# Side-chain substitutions in a minibinder for a Knr4/Smi1-like protein

The site on this Knr4/Smi1-like domain-containing protein mixes acidic side chains, aromatic rings and glycine backbone. A binder must cover the rings while offering partners to polar groups that give up their water. Here a 63-residue minibinder met the site mainly through its second helix.

Target: MSALSGIEQATGQSFPPLFKQLHAADRLSWGAPHPEWSEVVFPTLQADPPVLLYAQDYEPLEDDELLEAWQELTAEDHYNPLRTDLQLLPFARTGGGDSYCFWSNAPGFAEPPVVLVWHDDDRADVLAASYQDFLFRKMVEAVADYQGPYTLLSHGELASNLRRWLQSHQPFLRDDQYAALQRLFARVDDIAEGNISDEDAQAIVAEVIGFERLDESFAYVREDA

Starting binder: MLEITPEELREKIRRIFGEDLDEPDLIRIKYVVMSLRRFGYSDDEIDDYLRENPDRLRKRRKR

A model of the two together, with the target as the first chain:
């Protein structure tokens, strides 16, 4: 039984099929976080990058973190208690502690959309209509307002890192998404000089994966808390 | 290890900011410290980052 099956049983929620497929293929993990990770683990990942390795403001939850993250998110004594009508399943976090979650019971979606739950706000944002589209979004955003010294993408040669990253992600991108990323990642000098703005990236995201509720903000905190 | 103890975190915050912070800010700094430790930064380098980026740590609002 996979680690994900136990979490699904405990939470009563299901991970999206693509997430489970990537987990079974050992493509989600960046290796256990530890002080030697950047010197020992990261270089071994660069040749065949795991899911979203170079994404900005993104760190995966490893298997032993997934259930605890859900327990923390849903704790009755949380300072921002979750609304009881929201079924959210965290799968990653920002560097500042915000939660990327599948919204399992979202009305009007064919698959669970991905939302970002702000830990220091009462709002969450709808980032993508599916996990698959979320992967595309994070890859586009990885080169927006690029500030090399503070990104994993700058470790080594930028063009090579982008090429290997796109190659490792090609099997689970749509053809139009792959083509858009090919065009974007070919602009290596523009990326390195910081000439791809957040606004430019948002336009690409909207064009390729746009939907009516893209970037919609909603209240997640329980009233009377 | 990447984890920071609550005592270590409170001491770091007092040293850098001169005050206790509320729960959301405490959580933000905790995860920033854990993330920077994953990337191999020393405690001194992390302290310097926190001092140099106070607005990003306290008012990362937008979107």
């Amino acid at each position: 039984m996979s680690a994900l099956s136990g979490i699904e049983q405990a939470t009563g929620q299901s991970f999206p099929p693509l997430f489970k497929q990537l987990h079974a293929a050992d493509r989600l993990s960046w290796g256990a976080p530890h002080p030697e990770w950047s010197e020992v683990v990261f270089p071994t990942l660069q040749a065949d990058p795991p899911v979203l390795l170079y994404a900005q403001d993104y760190e995966p939850l490893e298997d032993d973190e997934l259930l605890e993250a859900w327990q923390e998110l849903t704790a009755e004594d949380h300072y921002n208690p979750l609304r009881t009508d929201l079924q959210l399943l965290p799968f990653a976090r920002t560097g500042g502690g915000d939660s990327y979650c599948f919204w399992s019971n979202a009305p009007g979606f064919a698959e669970p959309p991905v939302v970002l739950v702000w830990h220091d706000d009462d709002r969450a944002d709808v980032l993508a209509a599916s996990y698959q589209d979320f992967l595309f979004r994070k890859m586009v955003e990885a080169v927006a307002d690029y500030q090399g010294p503070y990104t994993l993408l700058s470790h080594g040669e930028l063009a090579s890192n982008l090429r290997r990253w796109l190659q490792s992600h090609q099997p689970f991108l749509r053809d139009d998404q792959y083509a858009a990323l090919q065009r974007l990642f070919a602009r290596v000098d523009d990326i390195a000089e910081g000439n791809i703005s957040d606004e430019d990236a948002q336009a690409i995201v909207a064009e390729v994966i746009g939907f009516e509720r893209l970037d919609e903000s909603f209240a997640y905190v329980r009233e009377d808390a | 290890m990447l984890e920071i103890t609550p005592e270590e975190l409170r001491e770091k915050i007092r040293r850098i900011f001169g005050e206790d912070l509320d729960e959301p800010d405490l959580i933000r700094i905790k995860y920033v410290v854990m993330s920077l430790r994953r990337f191999g930064y020393s405690d001194d380098e992390i302290d310097d980052y926190l001092r140099e980026n106070p607005d990003r740590l306290r008012k990362r609002r937008k979107r």

All structures and binding outcomes were predicted from models of the interface, not measured. Each variant was built on and compared with the current lead, initially the starting binder.

Variant 1. Binder Glu23 to Tyr, Tyr31 to Phe, Arg38 to Leu and Arg60 to Lys came first. On the target, Glu23 touched Tyr79, Tyr31 covered Arg93, Gly96 and Gly97, Arg38 paired with Glu59, and Arg60 grazed Trp118 and Asp120. The variant was a poorer predicted binder. No reliable pose emerged, leaving the cause open.

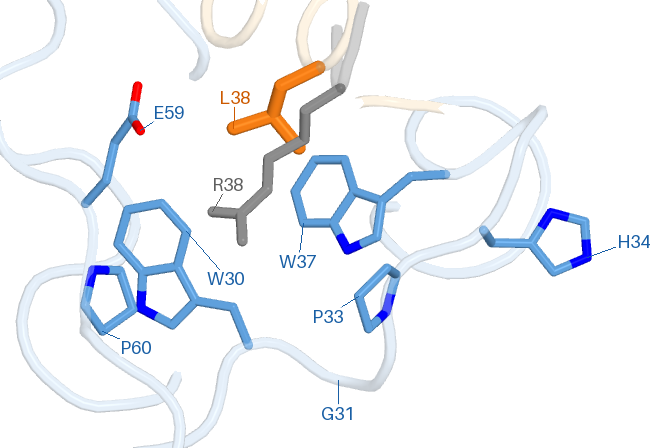
Arg38 to Leu near target Trp37 and Glu59, with the old side chain gray, the new one orange and target residues blue. Each close-up shows one of several predicted models, with close polar atoms joined by dashes; a bond that most other predictions lack is treated as absent in the text.

Variant 2. Leu2 to Ser, Glu23 to Val, Arg38 to Met and Arg61 to Asp altered residues touching the target's Pro33–Pro35 loop, Tyr79, Glu59 and Asp121, respectively. It was expected to be a far weaker binder. Its placement was uncertain, but trading two positive charges for a neutral and a negative one plausibly suited this acidic surface badly.

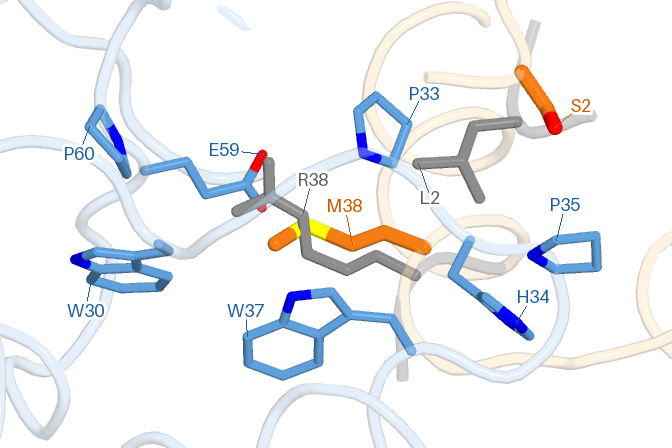
Arg38 to Met and Leu2 to Ser near target Pro33, His34, Pro35, Trp37 and Glu59.

Variant 3. Arg38 to Gln and Arg61 to Met replaced the salt-bridge partners of target Glu59 and Asp121. A predicted loss followed. Gln38 still touched target Trp37, while Met61 found no lasting partner. Losing both ion pairs was the likely cost.

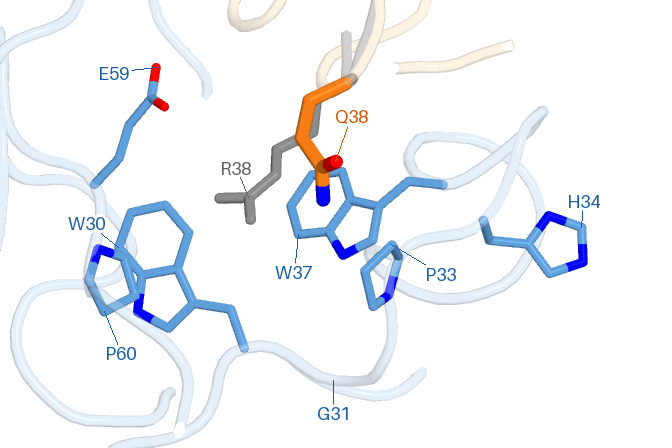
Arg38 to Gln near target Pro33, Trp37 and Glu59.

Variant 4. Leu2 to Tyr came with Arg28 to Gln, Met34 to Gln and Ser35 to Thr. On the target, Leu2 lay against Pro33–Pro35, Arg28 paired with Asp120, Met34 brushed Arg93, and Ser35 hydrogen-bonded to Glu59. This was a poorer predicted binder, with no dependable pose. Neutralizing Arg28 may have contributed.

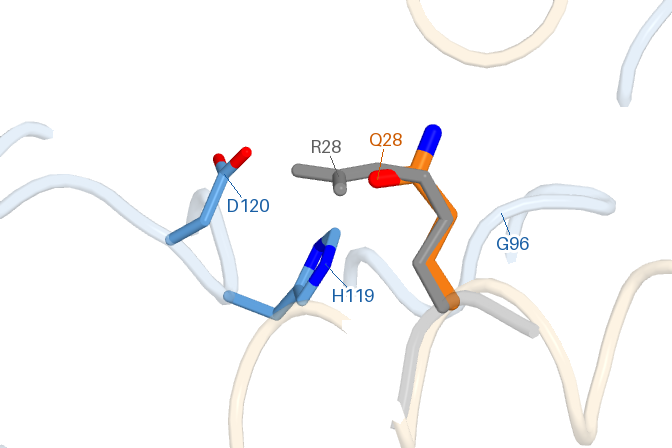
Arg28 to Gln near target Gly96, His119 and Asp120.

Variant 5. Tyr31 to Ile and Tyr41 to Ile replaced one ring lying over target Arg93, Gly96 and Gly97 and another skimming target Pro149 and Tyr150. The variant was expected to be a weaker binder and could not be placed reliably. A branched side chain may cover flat glycine backbone less well than a ring.

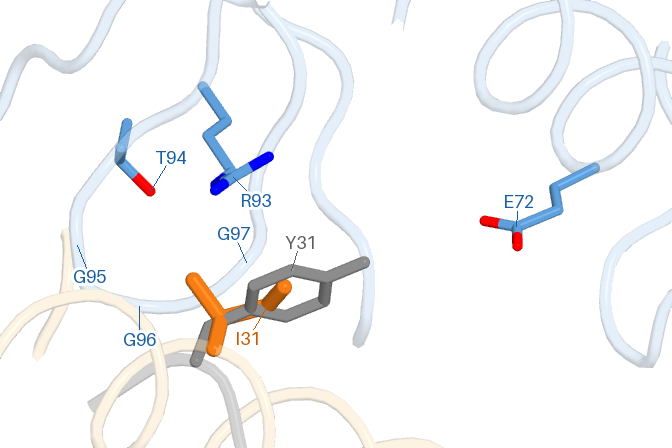
Tyr31 to Ile near target Arg93, Gly96 and Gly97.

Variant 6. Tyr31 to Arg changed that same glycine-facing ring, and Arg63 to Phe changed a residue just reaching target Asp125. The result was a predicted loss. Phe63 met target Glu141 and Gln202, but Arg31 sat near target Arg93, suggesting charge repulsion. Binder Arg38 also lost its salt bridge.

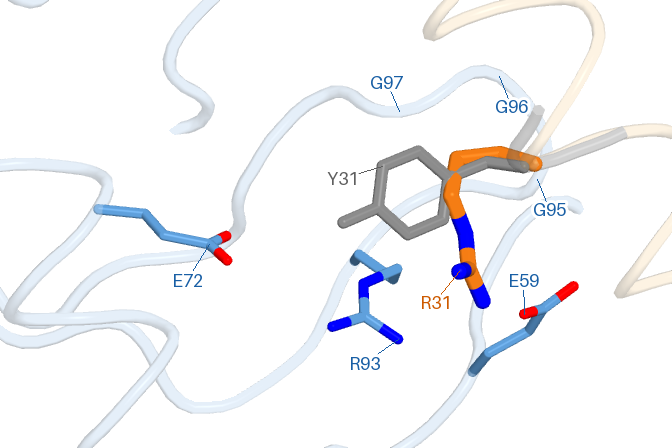
Tyr31 to Arg near target Glu72, Arg93 and Gly97.

Variant 7. Pro24 to Ser and Met34 to Trp were paired. Pro24 rested on target Tyr79 and Asp120, its backbone hydrogen-bonded to target His119, while Met34 brushed target Arg93. The predicted loss was large, and no trustworthy pose emerged. Either serine's small size or tryptophan's bulk could have been responsible.

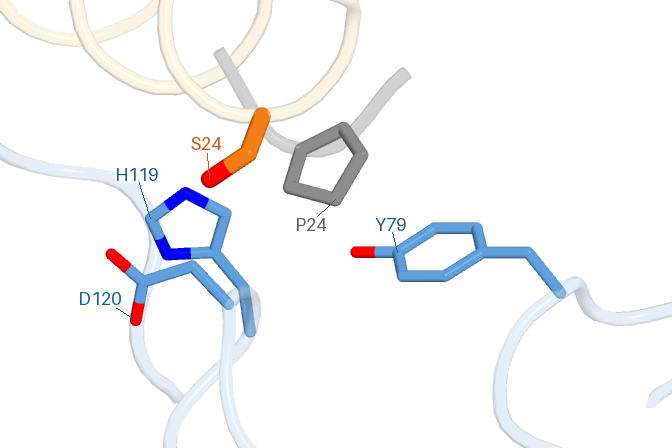
Pro24 to Ser near target Tyr79, His119 and Asp120.

Variant 8. Arg37 to Lys and Phe39 to Gln changed a residue grazing target Pro35 and a ring against target Trp37 and Leu152. This was a poorer predicted binder. Lys37 had no stable contact, and Gln39 made only a backbone hydrogen bond to target Ser38. The missing hydrophobic contact probably mattered.

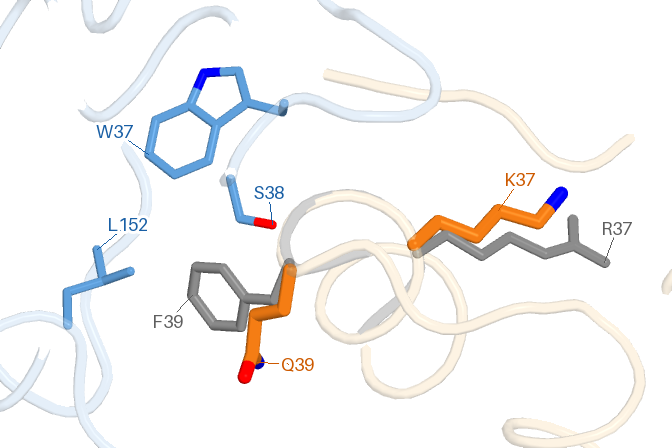
Phe39 to Gln and Arg37 to Lys near target Trp37, Ser38 and Leu152.

Variant 9. Leu2 to Pro, Glu23 to Lys, Val33 to Ile and Ser35 to Arg were combined. On the target, Leu2 touched Pro33–Pro35, Glu23 touched Tyr79 and Ser35 bonded to Glu59, while Val33 had no partner. It was expected to be a weaker binder. Lys23 stayed on Tyr79, but Pro2 and Ile33 held nothing. Arg35 reached the backbone of target Gly95, perhaps displacing binder Val32, which lost its hydrogen bond there.

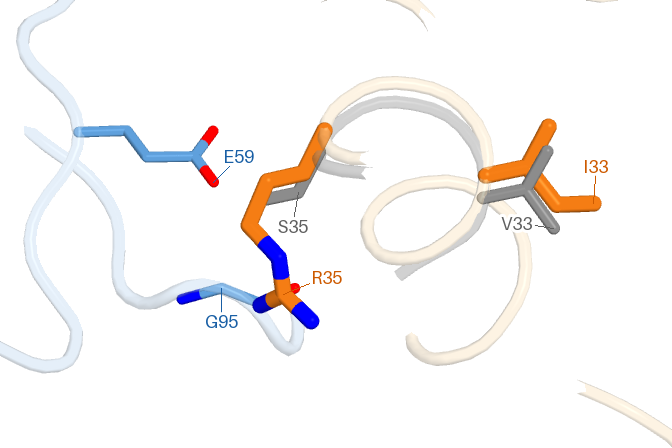
Ser35 to Arg and Val33 to Ile near target Glu59 and Gly95.

Variant 10. Leu2 to Val and Pro24 to Lys altered residues against the target's Pro33–Pro35 loop and its Tyr79, His119 and Asp120. A predicted gain made this the current lead. Both new residues kept the old contacts, while binder Arg28 added a salt bridge to target Asp98 and Arg38 a backbone hydrogen bond to target Ser38. Lysine's charge may have suited the acidic neighborhood, though neither substitution was tested alone.

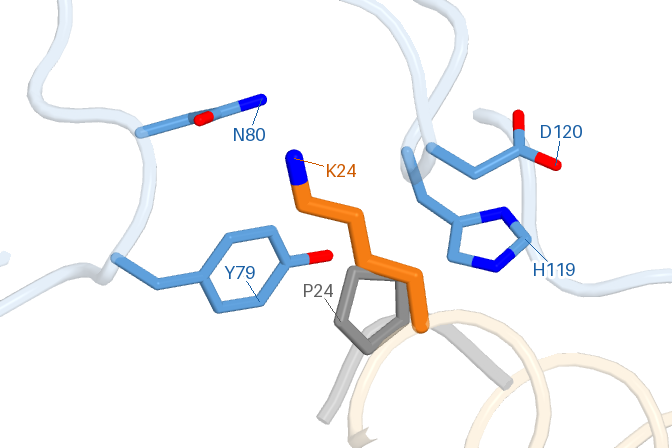
Pro24 to Lys near target Tyr79, His119 and Asp120.

Variant 11. Glu23 to Ile and Ile27 to Val, both against target Tyr79, came with Ile29 to Val and Asp44 to Glu, neither in steady contact. The variant was expected to be a stronger binder and became the current lead. Ile23 and Val27 stayed on Tyr79, and binder Tyr31 gained a hydrogen bond to target Glu72, although the bonds added in variant 10 disappeared. A nonpolar neighbor plausibly suited the Tyr79 ring better than a carboxylate.

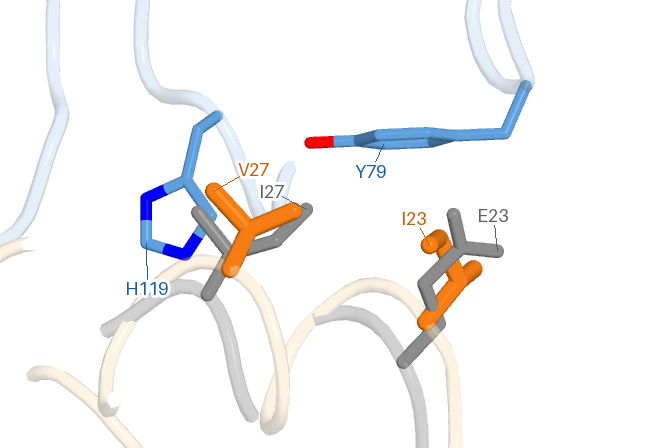
Ile27 to Val and Glu23 to Ile near target Tyr79 and His119.

Variant 12. Arg28 to Thr and Tyr31 to Asp replaced the partner of target Asp120 and the ring bonded to target Glu72. This was a poorer predicted binder. On the target, Thr28 hydrogen-bonded to His119, while Asp31 paired with Arg93 and bonded to the Gly95–Gly97 backbone. These polar contacts apparently did not repay the lost ring and the lost Asp120 salt bridge.

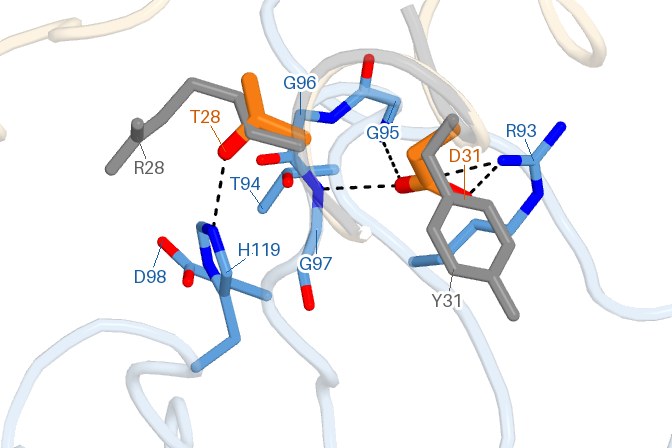
Tyr31 to Asp and Arg28 to Thr near target Arg93, Gly95–Gly97 and His119.

Variant 13. Lys24 to Tyr changed a residue on target Tyr79 and Asp120, and Arg37 to Lys one skimming target His34 and Pro35. Predicted binding was essentially unchanged, so the current lead stayed. Tyr24 kept the old contacts and added target Asn80 and Asp121, but binder Val2, Arg38 and Phe39 each gave up a contact, perhaps canceling any benefit.

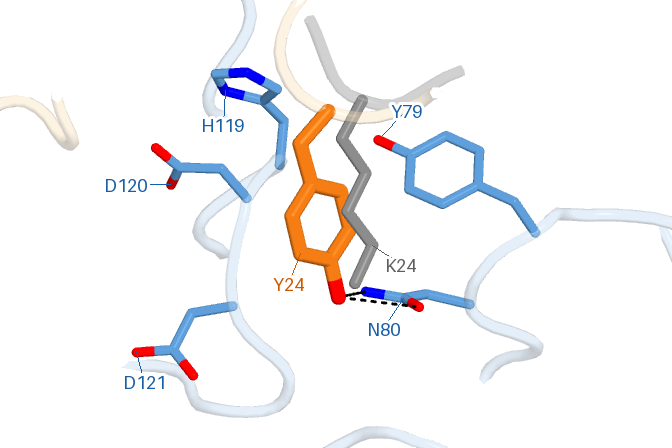
Lys24 to Tyr near target Tyr79, Asn80, His119, Asp120 and Asp121.

Variant 14. Met1 to Ile, at a residue grazing target Pro35, accompanied Tyr31 to Asp, at the ring contacting target Glu72, Arg93, Gly96 and Gly97. It was expected to be a far weaker binder and had no reliable pose. With Arg28 intact this time, suspicion fell more heavily on Asp31.

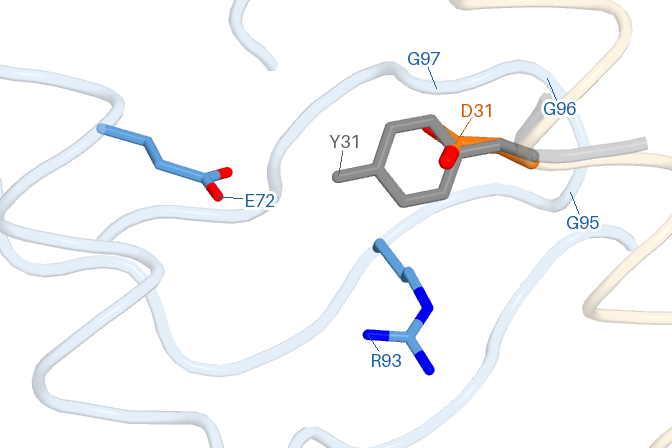
Tyr31 to Asp near target Glu72, Arg93 and Gly95–Gly97.

Variant 15. Leu26 to Glu and Pro54 to Lys changed residues in the second and third helices with no steady target contact. This was a better predicted binder and became the current lead. Neither new residue engaged the target. Binder Arg38 switched from target Glu59 to Glu65, and Phe39 added target Trp30. The contacts did not clearly explain the gain, though replacing a helical proline may have steadied the fold.

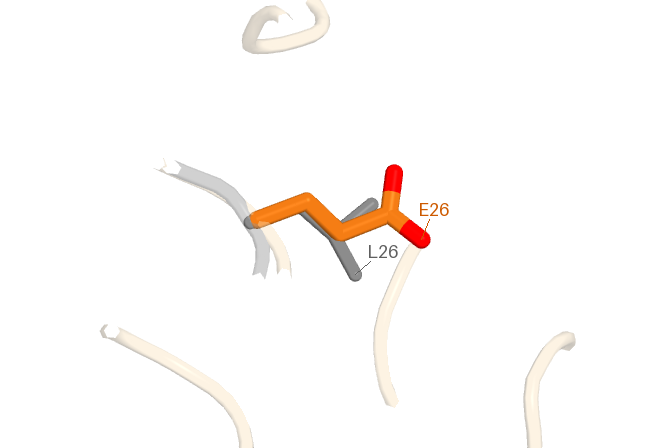
Leu26 to Glu, with no target residue close enough to draw.

Variant 16. Phe39 to Leu and Arg60 to Asn replaced the ring against target Trp30, Trp37 and Glu59 and a salt-bridge partner of target Asp121. A large predicted loss resulted. Leu39 shifted to target Tyr150 and Leu152, Asn60 only brushed target Asp120, and binder Tyr31 lost its hydrogen bond. Hydrophobicity alone may not have sufficed at position 39, though the lost charge could also have been responsible.

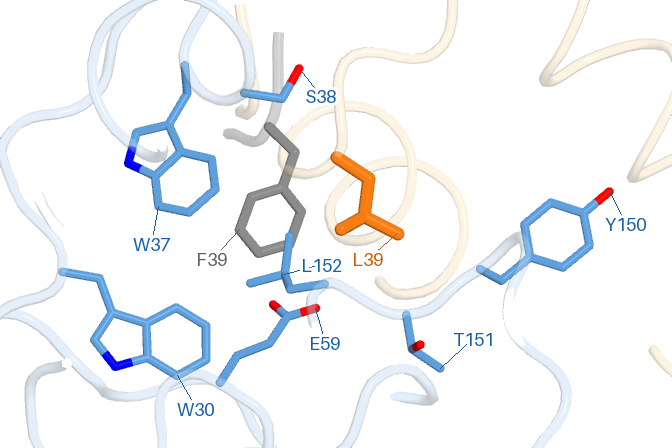
Phe39 to Leu near target Trp30, Trp37, Tyr150 and Leu152.

Variant 17. Val32 to Ile, Phe39 to Ser, Arg61 to Lys and Arg63 to Lys were combined. On the target, Val32 bonded to the Gly95 backbone, Phe39 met both tryptophans, Arg61 paired with Asp98, and Arg63 lay near Arg137. This was a much poorer predicted binder. Lys61 kept its salt bridge and Lys63 moved to target Trp118 and Asp121, but Ile32 and Ser39 made only glancing contact, the likelier cause.

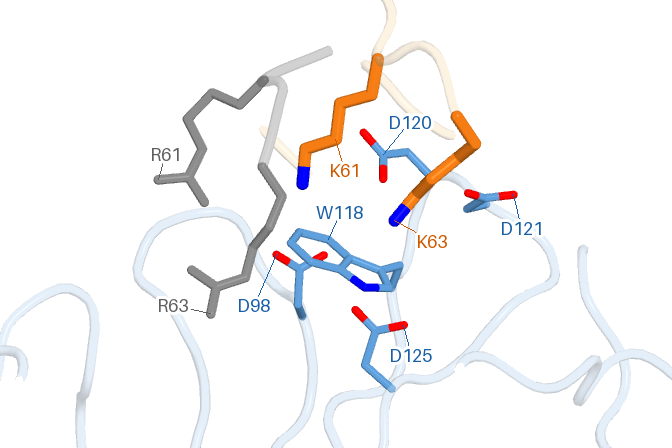
Arg63 to Lys and Arg61 to Lys near target Asp98, Trp118 and Asp121, with the old binder laid onto the new pose.

The best design was variant 15, which carried forward the substitutions of variants 10 and 11. It had a confidently modeled interface and was expected to be a far stronger binder than the start.

Final binder: MVEITPEELREKIRRIFGEDLDIKDEVRVKYVVMSLRRFGYSDEEIDDYLRENKDRLRKRRKR

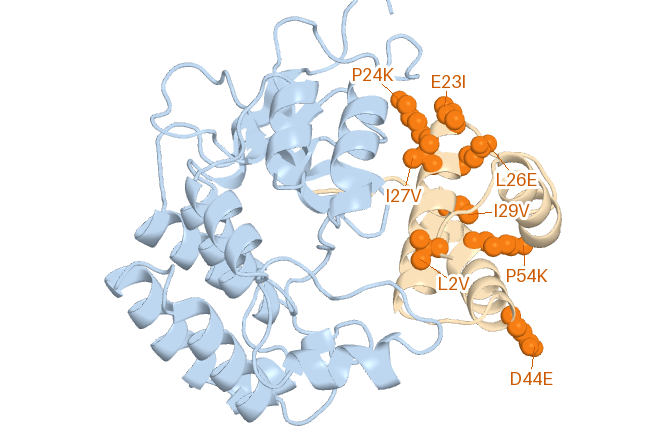
The final complex, with the target pale blue, the binder pale orange and side chains that differ from the start as orange spheres.

The predictions favored aromatic rings at two binder positions: Tyr31, covering target Arg93, Gly96 and Gly97 and bonding to Glu72, and Phe39, against target Trp30 and Trp37. Every variant replacing either was a predicted loss, though always alongside other substitutions. Arginines at binder positions 28, 38, 60 and 61 supplied partners for target Asp120, Glu59 or Glu65, Asp121 and Asp98.

The predictions also favored aliphatic side chains at binder positions 23 and 27 against target Tyr79, and valine at position 2 beside target Pro33. Position 24 accepted lysine or tyrosine. Binder Val32 and Ser35 held hydrogen bonds to target Gly95 and Glu59, and variants enlarging them fared worse. The changes to avoid were neutralizing the paired arginines, putting either charge at position 31, and trading a ring for extra polar contacts.